# Side-chain replacements in an antibody Fv against a DUF718 domain protein

The target was a DUF718 domain protein from Hypocreales.

Target sequence: MWQPTSPTSEEPAPTAPHGHARTLSMKQKNPGRWFGQVIRLKKDRVDEYKACHAKVWPEVLKQIKDCGIEDYSIFYDDSLGLLFATFRYIGYDYAGDMEKMAGNPKVREWWKMTDSMQESLVEGAVSSEAGTPSWWKPMEQVFFQP

Starting Fv, numbered sequentially along each chain: VH: QVQLQESGPGLVKPSETLSLTCTVSGFSISDYPWHWVRQAPGKGLEWLGVIKSPDLTAYNTPFTSRLTISVDTSKNQFSLKLSSVTAADTAVYYCARQYFTYFDHWGQGTLVTVSS VL: EIVLTQSPDFQSVTPKEKVTITCRASQSVDGYLHWYQQKPDQSPKLLIKHASTLLSGIPSRFSGSGSGTDFTLTINSLEAEDAATYYCQQGLTLPFTFGQGTKLEIK

The two are predicted to dock like this:
């Protein structure tokens, strides 16, 4: 879920001038950037990991949404012991939104639990809360069909 | 309020081990990653390494054979040992707290001179 | 390792003038670029996080901009107290790295 070093699918800041004098609101949603990430799940924690993701805490879900993360999906391959995540980020300040995520006490509590079940594939990564190095390893997007 | 204070000998002989301790107050040391950064006189900042827990450390490549960072949670302290020092290791040594991806709190720094 | 190159290394500046310092990264740092001020005999002080976000208590004459590999710190009307060395730092990957520094002096 967290930020990556992945190549950018560069999207311009959304601007959509309208034909009427509305001033404020406004912002069209960013069409978004896609992220793909991978991490190892400890073999003896697989059932626990699945159980907690069957009912993610409402405060965590709200923060994910508030930080512009949509279409968030996590896949598990048992033979490889790997979790794969993908999501679309539709916000405008990724670093600021990820810091906002890391500042939420419920998210930090959630990450302490989920980090304990995982092993990072990124050299020097210490936790999800640290932000960088990324706890989940970023992957390069090699194909996208809208 | 988070405060960091470096302590240790200011003079170390060549080939010996430089040993410093950072005392953290106002926060539990186990809640954040903690770093050592140094600055040779008149030079820039050089990142040395980080510790989050006894099992989670990382060191800058030139120092991997000589540097050890450790933590003592009962004293709310973390420490640096740099072995086989030379004059090139003369620097002001800073401890710092990592918040997210930046250093939001620094110790005042302590000068360590390596001289025979 | 991500190398950060600042420009200029040194600048002597008249008070009230605008100062621009650049930081170029050897590869994208995704906006995880932070600026520190260091006065003589003091530890670094964080001024700007994430390229453009001023920390609380930092005067509004400081601003930052940029993304990817090219970043700029601007002081819009230099004050005497701004004489210091300024460092950029990338927080994307270990080793965390700093630019070589830009020393500002008052003319």
């Amino acid at each position: 879920m967290w930020q990556p070093t992945s190549p950018t699918s560069e999207e311009p800041a959304p601007t959509a001038p309208h034909g009427h004098a509305r001033t404020l609101s406004m912002k069209q949603k960013n069409p978004g950037r896609w992220f793909g990430q991978v991490i190892r799940l400890k073999k003896d924690r697989v059932d626990e990991y699945k159980a907690c993701h069957a009912k993610v805490w409402p405060e965590v879900l709200k923060q994910i949404k508030d930080c512009g993360i949509e279409d968030y999906s996590i896949f598990y391959d048992d033979s490889l012991g790997l979790l794969f995540a993908t999501f679309r980020y539709i916000g405008y300040d990724y670093a600021g939104d990820m810091e906002k995520m890391a500042g939420n006490p419920k998210v930090r509590e959630w990450w302490k639990m989920t980090d304990s079940m995982q092993e990072s594939l990124v050299e020097g990564a210490v936790s999800s809360e640290a932000g960088t190095p990324s706890w989940w390893k970023p992957m390069e997007q090699v194909f996208f069909q809208p | 309020q988070v405060q960091l204070q470096e302590s240790g000998p200011g003079l170390v002989k060549p080939s010996e081990t430089l040993s410093l301790t950072c005392t953290v107050s106002g926060f539990s040391i186990s809640d954040y990653p903690w770093h050592w950064v140094r600055q040779a006189p008149g030079k820039g900042l050089e990142w040395l390494g980080v510790i989050k827990s006894p099992d989670l450390t990382a060191y800058n490549t030139p120092f991997t054979s000589r540097l050890t960072i450790s933590v003592d949670t009962s004293k709310n302290q973390f420490s640096l040992k740099l072995s086989s020092v030379t004059a090139a290791d003369t620097a002001v040594y800073y401890c710092a707290r990592q918040y997210f991806t930046y250093f939001d709190h620094w110790g005042q720094g302590t000068l360590v001179t390596v001289s025979s | 390792e991500i190398v950060l190159t600042q420009s200029p290394d040194f600048q002597s500046v008249t008070p009230k003038e605008k100062v621009t310092i650049t930081c170029r990264a050897s590869q994208s740092v995704d906006g995880y670029l932070h600026w520190y001020q260091q006065k003589p005999d003091q530890s670094p002080k964080l001024l700007i996080k994430h390229a453009s976000t001023l920390l609380s208590g930092i005067p509004s004459r400081f601003s930052g901009s940029g993304s990817g590999t090219d970043f700029t710190l601007t002081i819009n009307s230099l004050e005497a107290e701004d004489a210091a060395t300024y460092y950029c730092q990338q927080g994307l990957t270990l080793p965390f790295t700093f630019g070589q520094g830009t020393k500002l002096e008052i003319k």

All structures and outcomes here were computed from predictions of the binding interface, not measured.

## Light-chain F96M

Light-chain F96M ranked far better than the start and became the baseline. The CDR-L3 phenylalanine had only grazed target T132, whereas methionine packed against it, and heavy-chain T101 gave up its own T132 contact. A flexible side chain probably fitted this loop more easily than a rigid ring.

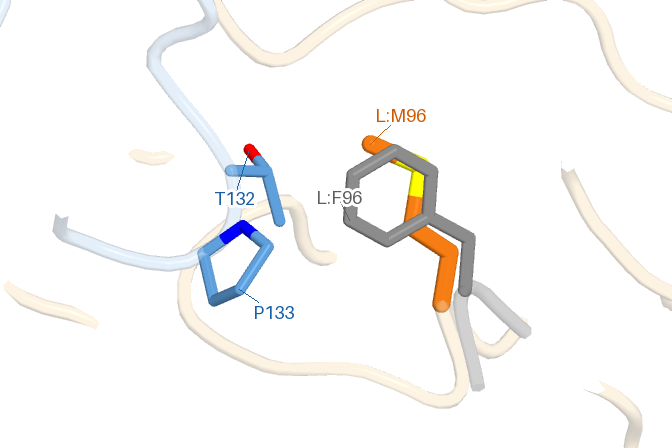
Light-chain F96M beside target T132 and P133, with the old side chain gray, the new one orange and target residues blue. Here and below, any dashes link polar atoms that lie close in one sampled model; the description keeps to bonds found in a majority of the models.

## Heavy-chain L56S + A58Y

Heavy-chain L56S + A58Y was expected to help, and both CDR-H2 replacements were carried forward. Serine lost most of leucine's contact with target V126, but tyrosine reached target E123 and G124, where alanine had made no consistent contact. The added ring surface plausibly outweighed the loss, though neither replacement was made alone.

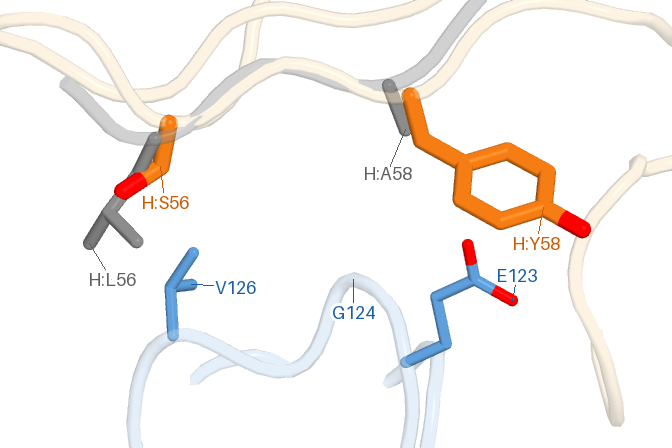
Heavy-chain L56S + A58Y with target E123, G124 and V126.

## Heavy-chain P33Y + Y58A

Heavy-chain P33Y + Y58A was computed to be strongly unfavorable and was dropped. Proline had only skimmed target A130, while the new tyrosine lay against V126 and A130 and hydrogen-bonded to S127. Meanwhile, alanine surrendered the contacts with target E123 and G124. Either that loss dominated or the larger residue in CDR-H1 carried a cost of its own.

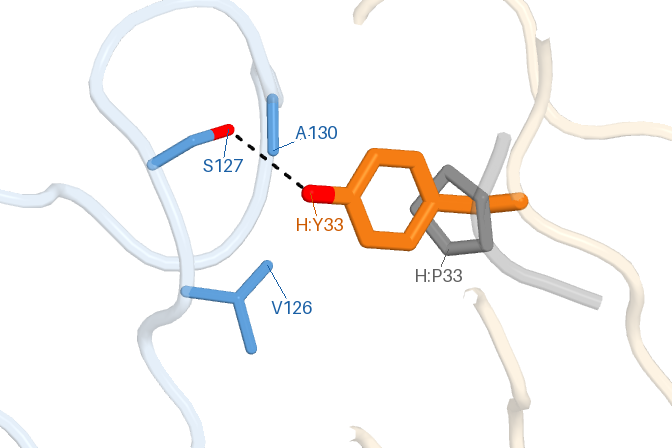
Heavy-chain P33Y with target V126, S127 and A130.

## Light-chain Y32R + L94I

Light-chain Y32R + L94I ranked far worse than the baseline. Arginine traded packing against target A95 for a hydrogen bond to the G131 backbone. Isoleucine kept target P133 but lost G124 and T132, and light-chain H50 lost its hydrogen bond to target E99. A new salt bridge from heavy-chain K52 to target E129 and a hydrogen bond from heavy-chain Y58 to target E123 apparently could not compensate.

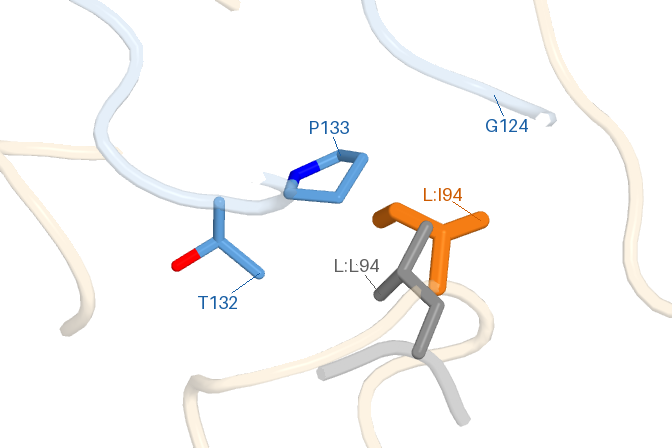
Light-chain L94I with target G124, T132 and P133.

## Heavy-chain F100H

Heavy-chain F100H was expected to hurt badly and was not kept. The CDR-H3 phenylalanine had covered target M98, E99, A102 and G131, of which histidine retained only E99 and A102. The smaller, more polar ring probably sacrificed nonpolar contact without gaining hydrogen bonds in return.

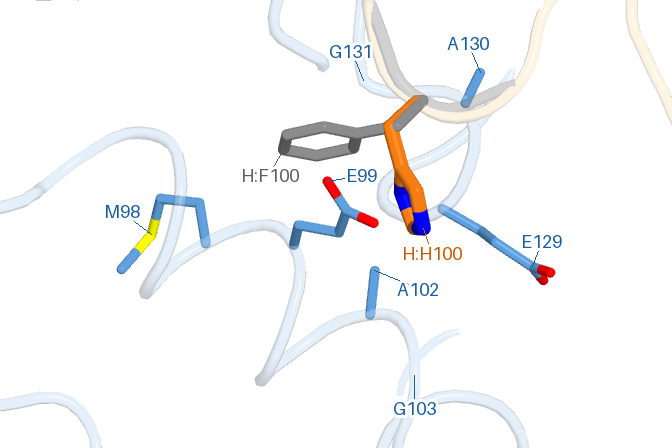
Heavy-chain F100H with target M98, E99, A102 and G131.

## Heavy-chain K52E

The charge reversal heavy-chain K52E ranked far worse, so lysine stayed. Both side chains rested against target V126, leaving the result unexplained by direct contacts. One possibility is repulsion, since this stretch of the target carries the acidic E123 and E129.

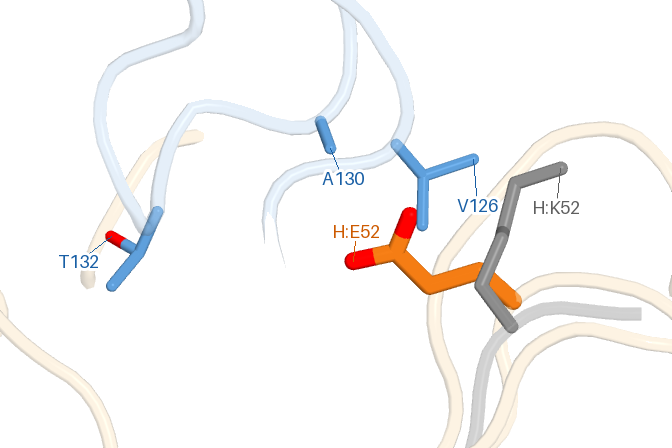
Heavy-chain K52E with target V126, A130 and T132.

## Heavy-chain Y58F + Y99F

Heavy-chain Y58F + Y99F, which removed two hydroxyls, was computed to be unfavorable. Heavy-chain F58 still covered target E123 and G124, and heavy-chain F99 turned a glancing contact into packing against target E99 and G103. Heavy-chain Y32 also reached target R108. These contacts did not account for the decline, and both tyrosines were retained.

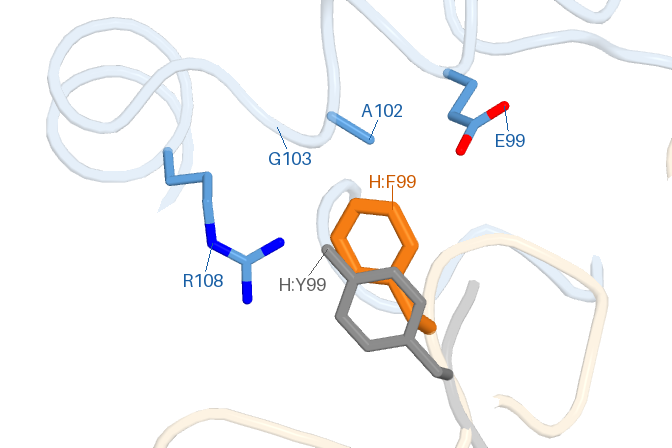
Heavy-chain Y99F with target E99, A102, G103 and R108.

## Heavy-chain Y102E + light-chain L94F

This variant, heavy-chain Y102E + light-chain L94F, ranked worse and was set aside. Tyrosine had both leaned on and hydrogen-bonded to target E99, whereas glutamate put a second negative charge beside it. Phenylalanine preserved leucine's contacts with target G124, T132 and P133, making repulsion the likelier cause, although it was not isolated.

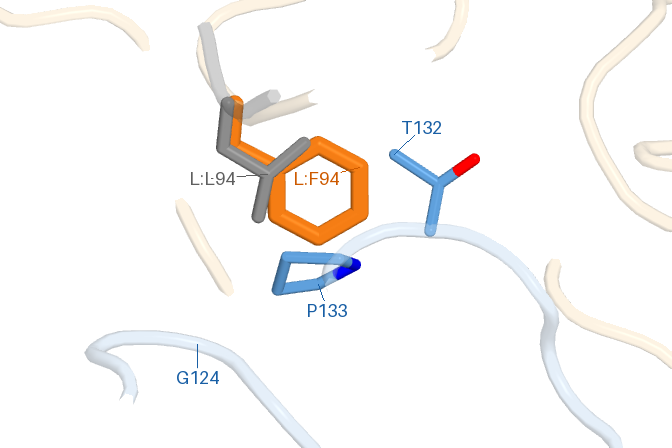
Light-chain L94F with target G124, T132 and P133.

## Heavy-chain K52Y + light-chain Y32F

Heavy-chain K52Y + light-chain Y32F was computed to be favorable and became the baseline. Heavy-chain Y52 kept target V126, added A130 and hydrogen-bonded to the T132 backbone. Light-chain F32 extended its packing from target A95 to Y94, while heavy-chain F100 lost target G131. Both new rings widened their contacts, so either or both may have contributed.

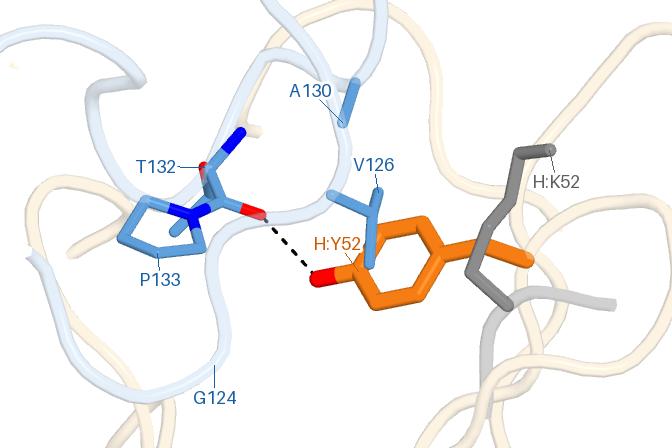
Heavy-chain K52Y with target V126, A130 and T132.

## Heavy-chain Y58A + F100Y

Heavy-chain Y58A + F100Y was expected to hurt substantially and was discarded. The new tyrosine kept phenylalanine's contacts and added target T5 and G131. However, alanine abandoned target E123 and G124, light-chain L94 lost target G124, and heavy-chain T101 lost target G131. Both variants containing Y58A fared poorly, which suggested, without proving, that this ring mattered.

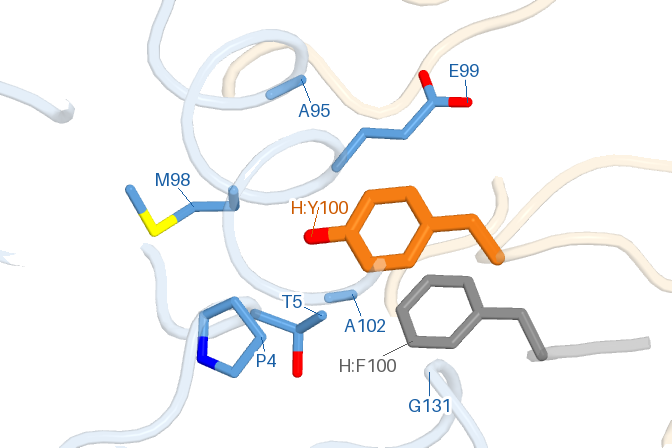
Heavy-chain F100Y with target T5, M98, E99, A102 and G131.

## Light-chain D30P

Light-chain D30P ranked worse, leaving the baseline unchanged. The CDR-L1 aspartate had formed a salt bridge with R33 on a target strand, which proline hardly reached. Heavy-chain T101 also slipped off target G131. Losing the charge pair was the simplest explanation, though proline may also have constrained the loop.

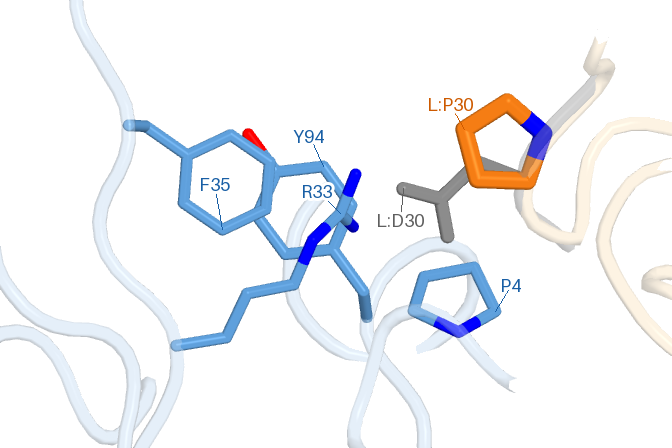
Light-chain D30P with target R33, F35 and Y94.

## Heavy-chain P33M + light-chain F32L

Heavy-chain P33M + light-chain F32L was computed to be highly unfavorable and was not adopted. Methionine made fuller contact with target A130, but leucine lost target Y94 and only brushed A95. Heavy-chain Y52 lost target A130 and its bond to the T132 backbone, and heavy-chain F100 lost target A102. Leucine may have offered the helix too little surface, or methionine may have displaced its neighbors.

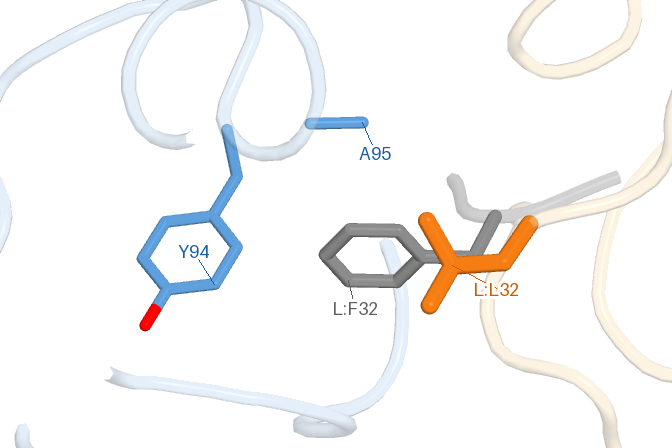
Light-chain F32L with target Y94 and A95.

## Light-chain G31Y + H50A

With light-chain G31Y + H50A, the design ranked far worse than the baseline. Histidine had nestled against target A95, G96 and E99, hydrogen-bonding to E99 and the G96 backbone. Alanine scarcely met A95, and the new tyrosine only skimmed target R33 and A95. Some packing appeared elsewhere, but heavy-chain Y52 again lost target A130 and T132. Removing histidine's network probably mattered, though its share could not be separated.

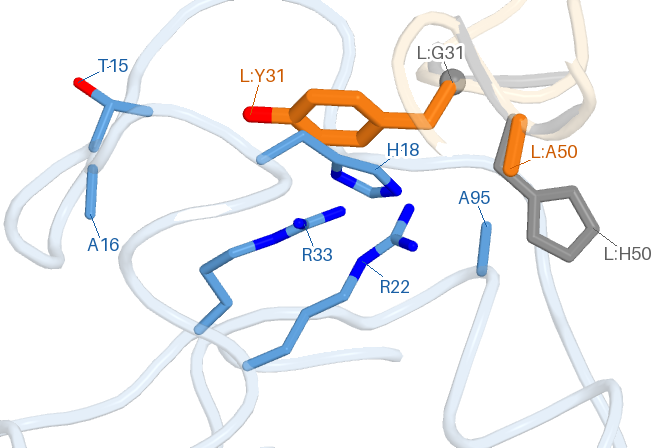
Light-chain G31Y + H50A near target R33 and A95, with the old binder overlaid on the new pose.

## Heavy-chain F100T + light-chain L94F

Heavy-chain F100T + light-chain L94F was computed to be roughly neutral, so the baseline stood. Threonine exchanged packing against target M98, E99 and A102 for a hydrogen bond to E99, and its backbone bonded to T132. Light-chain F94 lost target G124. Heavy-chain Q98 replaced heavy-chain Y52 in bonding to the target T132 backbone, while light-chain H50 lost its bond to target E99. The gains and losses seemingly cancelled.

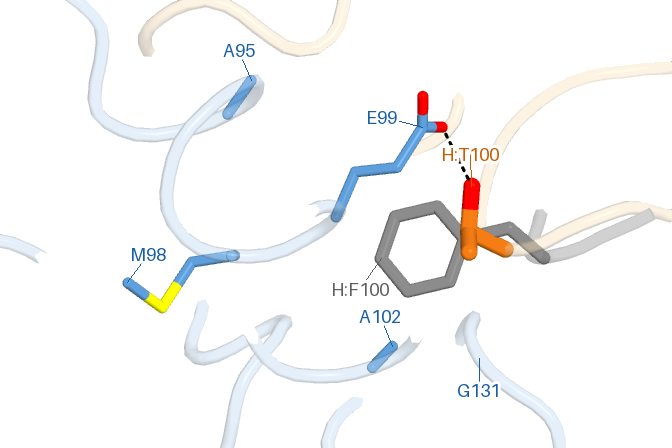
Heavy-chain F100T with target M98, E99, A102 and G131.

## Heavy-chain F100L

Heavy-chain F100L ranked about level with the baseline and was not carried forward. Like histidine, leucine kept target E99 and A102 but lost M98. Here, however, its backbone hydrogen-bonded to target T132, as did heavy-chain Q98. Those bonds may have offset the missing ring and the packing lost elsewhere at target G124 and G131.

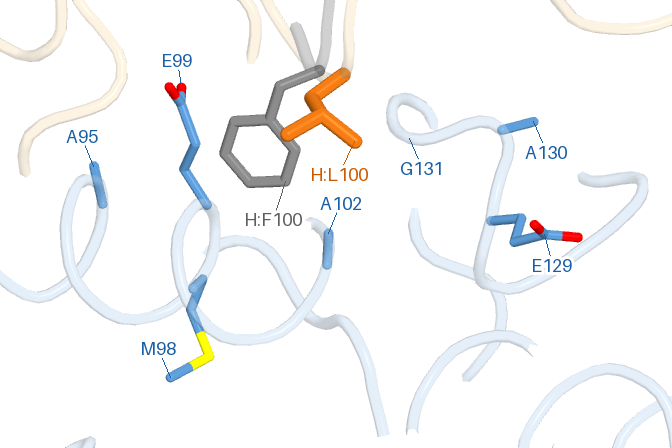
Heavy-chain F100L with target M98, E99, A102 and G131.

## The best design and what the predictions favored

The best variant combined heavy-chain K52Y + L56S + A58Y with light-chain Y32F + F96M. It ranked far better than the start, with a confidently predicted interface.

Final sequence: VH: QVQLQESGPGLVKPSETLSLTCTVSGFSISDYPWHWVRQAPGKGLEWLGVIYSPDSTYYNTPFTSRLTISVDTSKNQFSLKLSSVTAADTAVYYCARQYFTYFDHWGQGTLVTVSS VL: EIVLTQSPDFQSVTPKEKVTITCRASQSVDGFLHWYQQKPDQSPKLLIKHASTLLSGIPSRFSGSGSGTDFTLTINSLEAEDAATYYCQQGLTLPMTFGQGTKLEIK

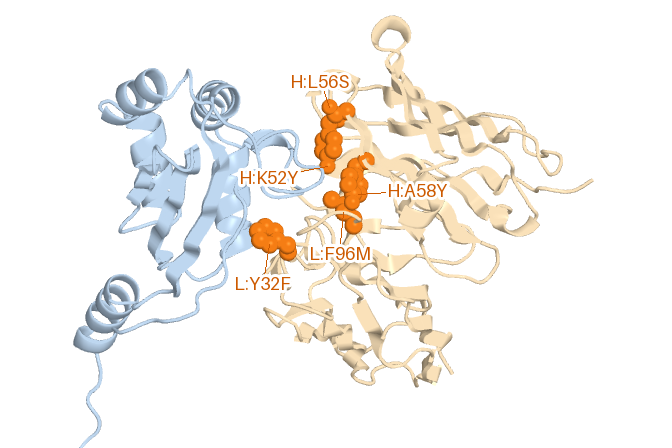
The final complex, with the target pale blue, the binder pale orange and side chains that differ from the start as orange spheres.

Along the target's E123 to P133 stretch, the predictions favored a flexible methionine at light-chain 96 against target T132, the only gain traced to a single replacement. Paired replacements supported tyrosines at heavy-chain 52 and 58, while light-chain L94 spanned target G124, T132 and P133.

On the target's Y94 to A102 helix, they favored an aromatic ring at light-chain 32 and polar partners for target E99, notably light-chain H50 and heavy-chain Y102, alongside the unvaried salt bridge from light-chain K49. Heavy-chain 100 accepted phenylalanine or leucine, and threonine in one paired variant. Target R33 was better matched by aspartate than proline at light-chain 30.

The predictions argued against histidine at heavy-chain 100 and negative charge at heavy-chain 52, and probably at heavy-chain 102. Variants that shrank heavy-chain Y58 or light-chain H50 to alanine, or removed the ring at light-chain 32, all ranked far worse despite gaining contacts elsewhere.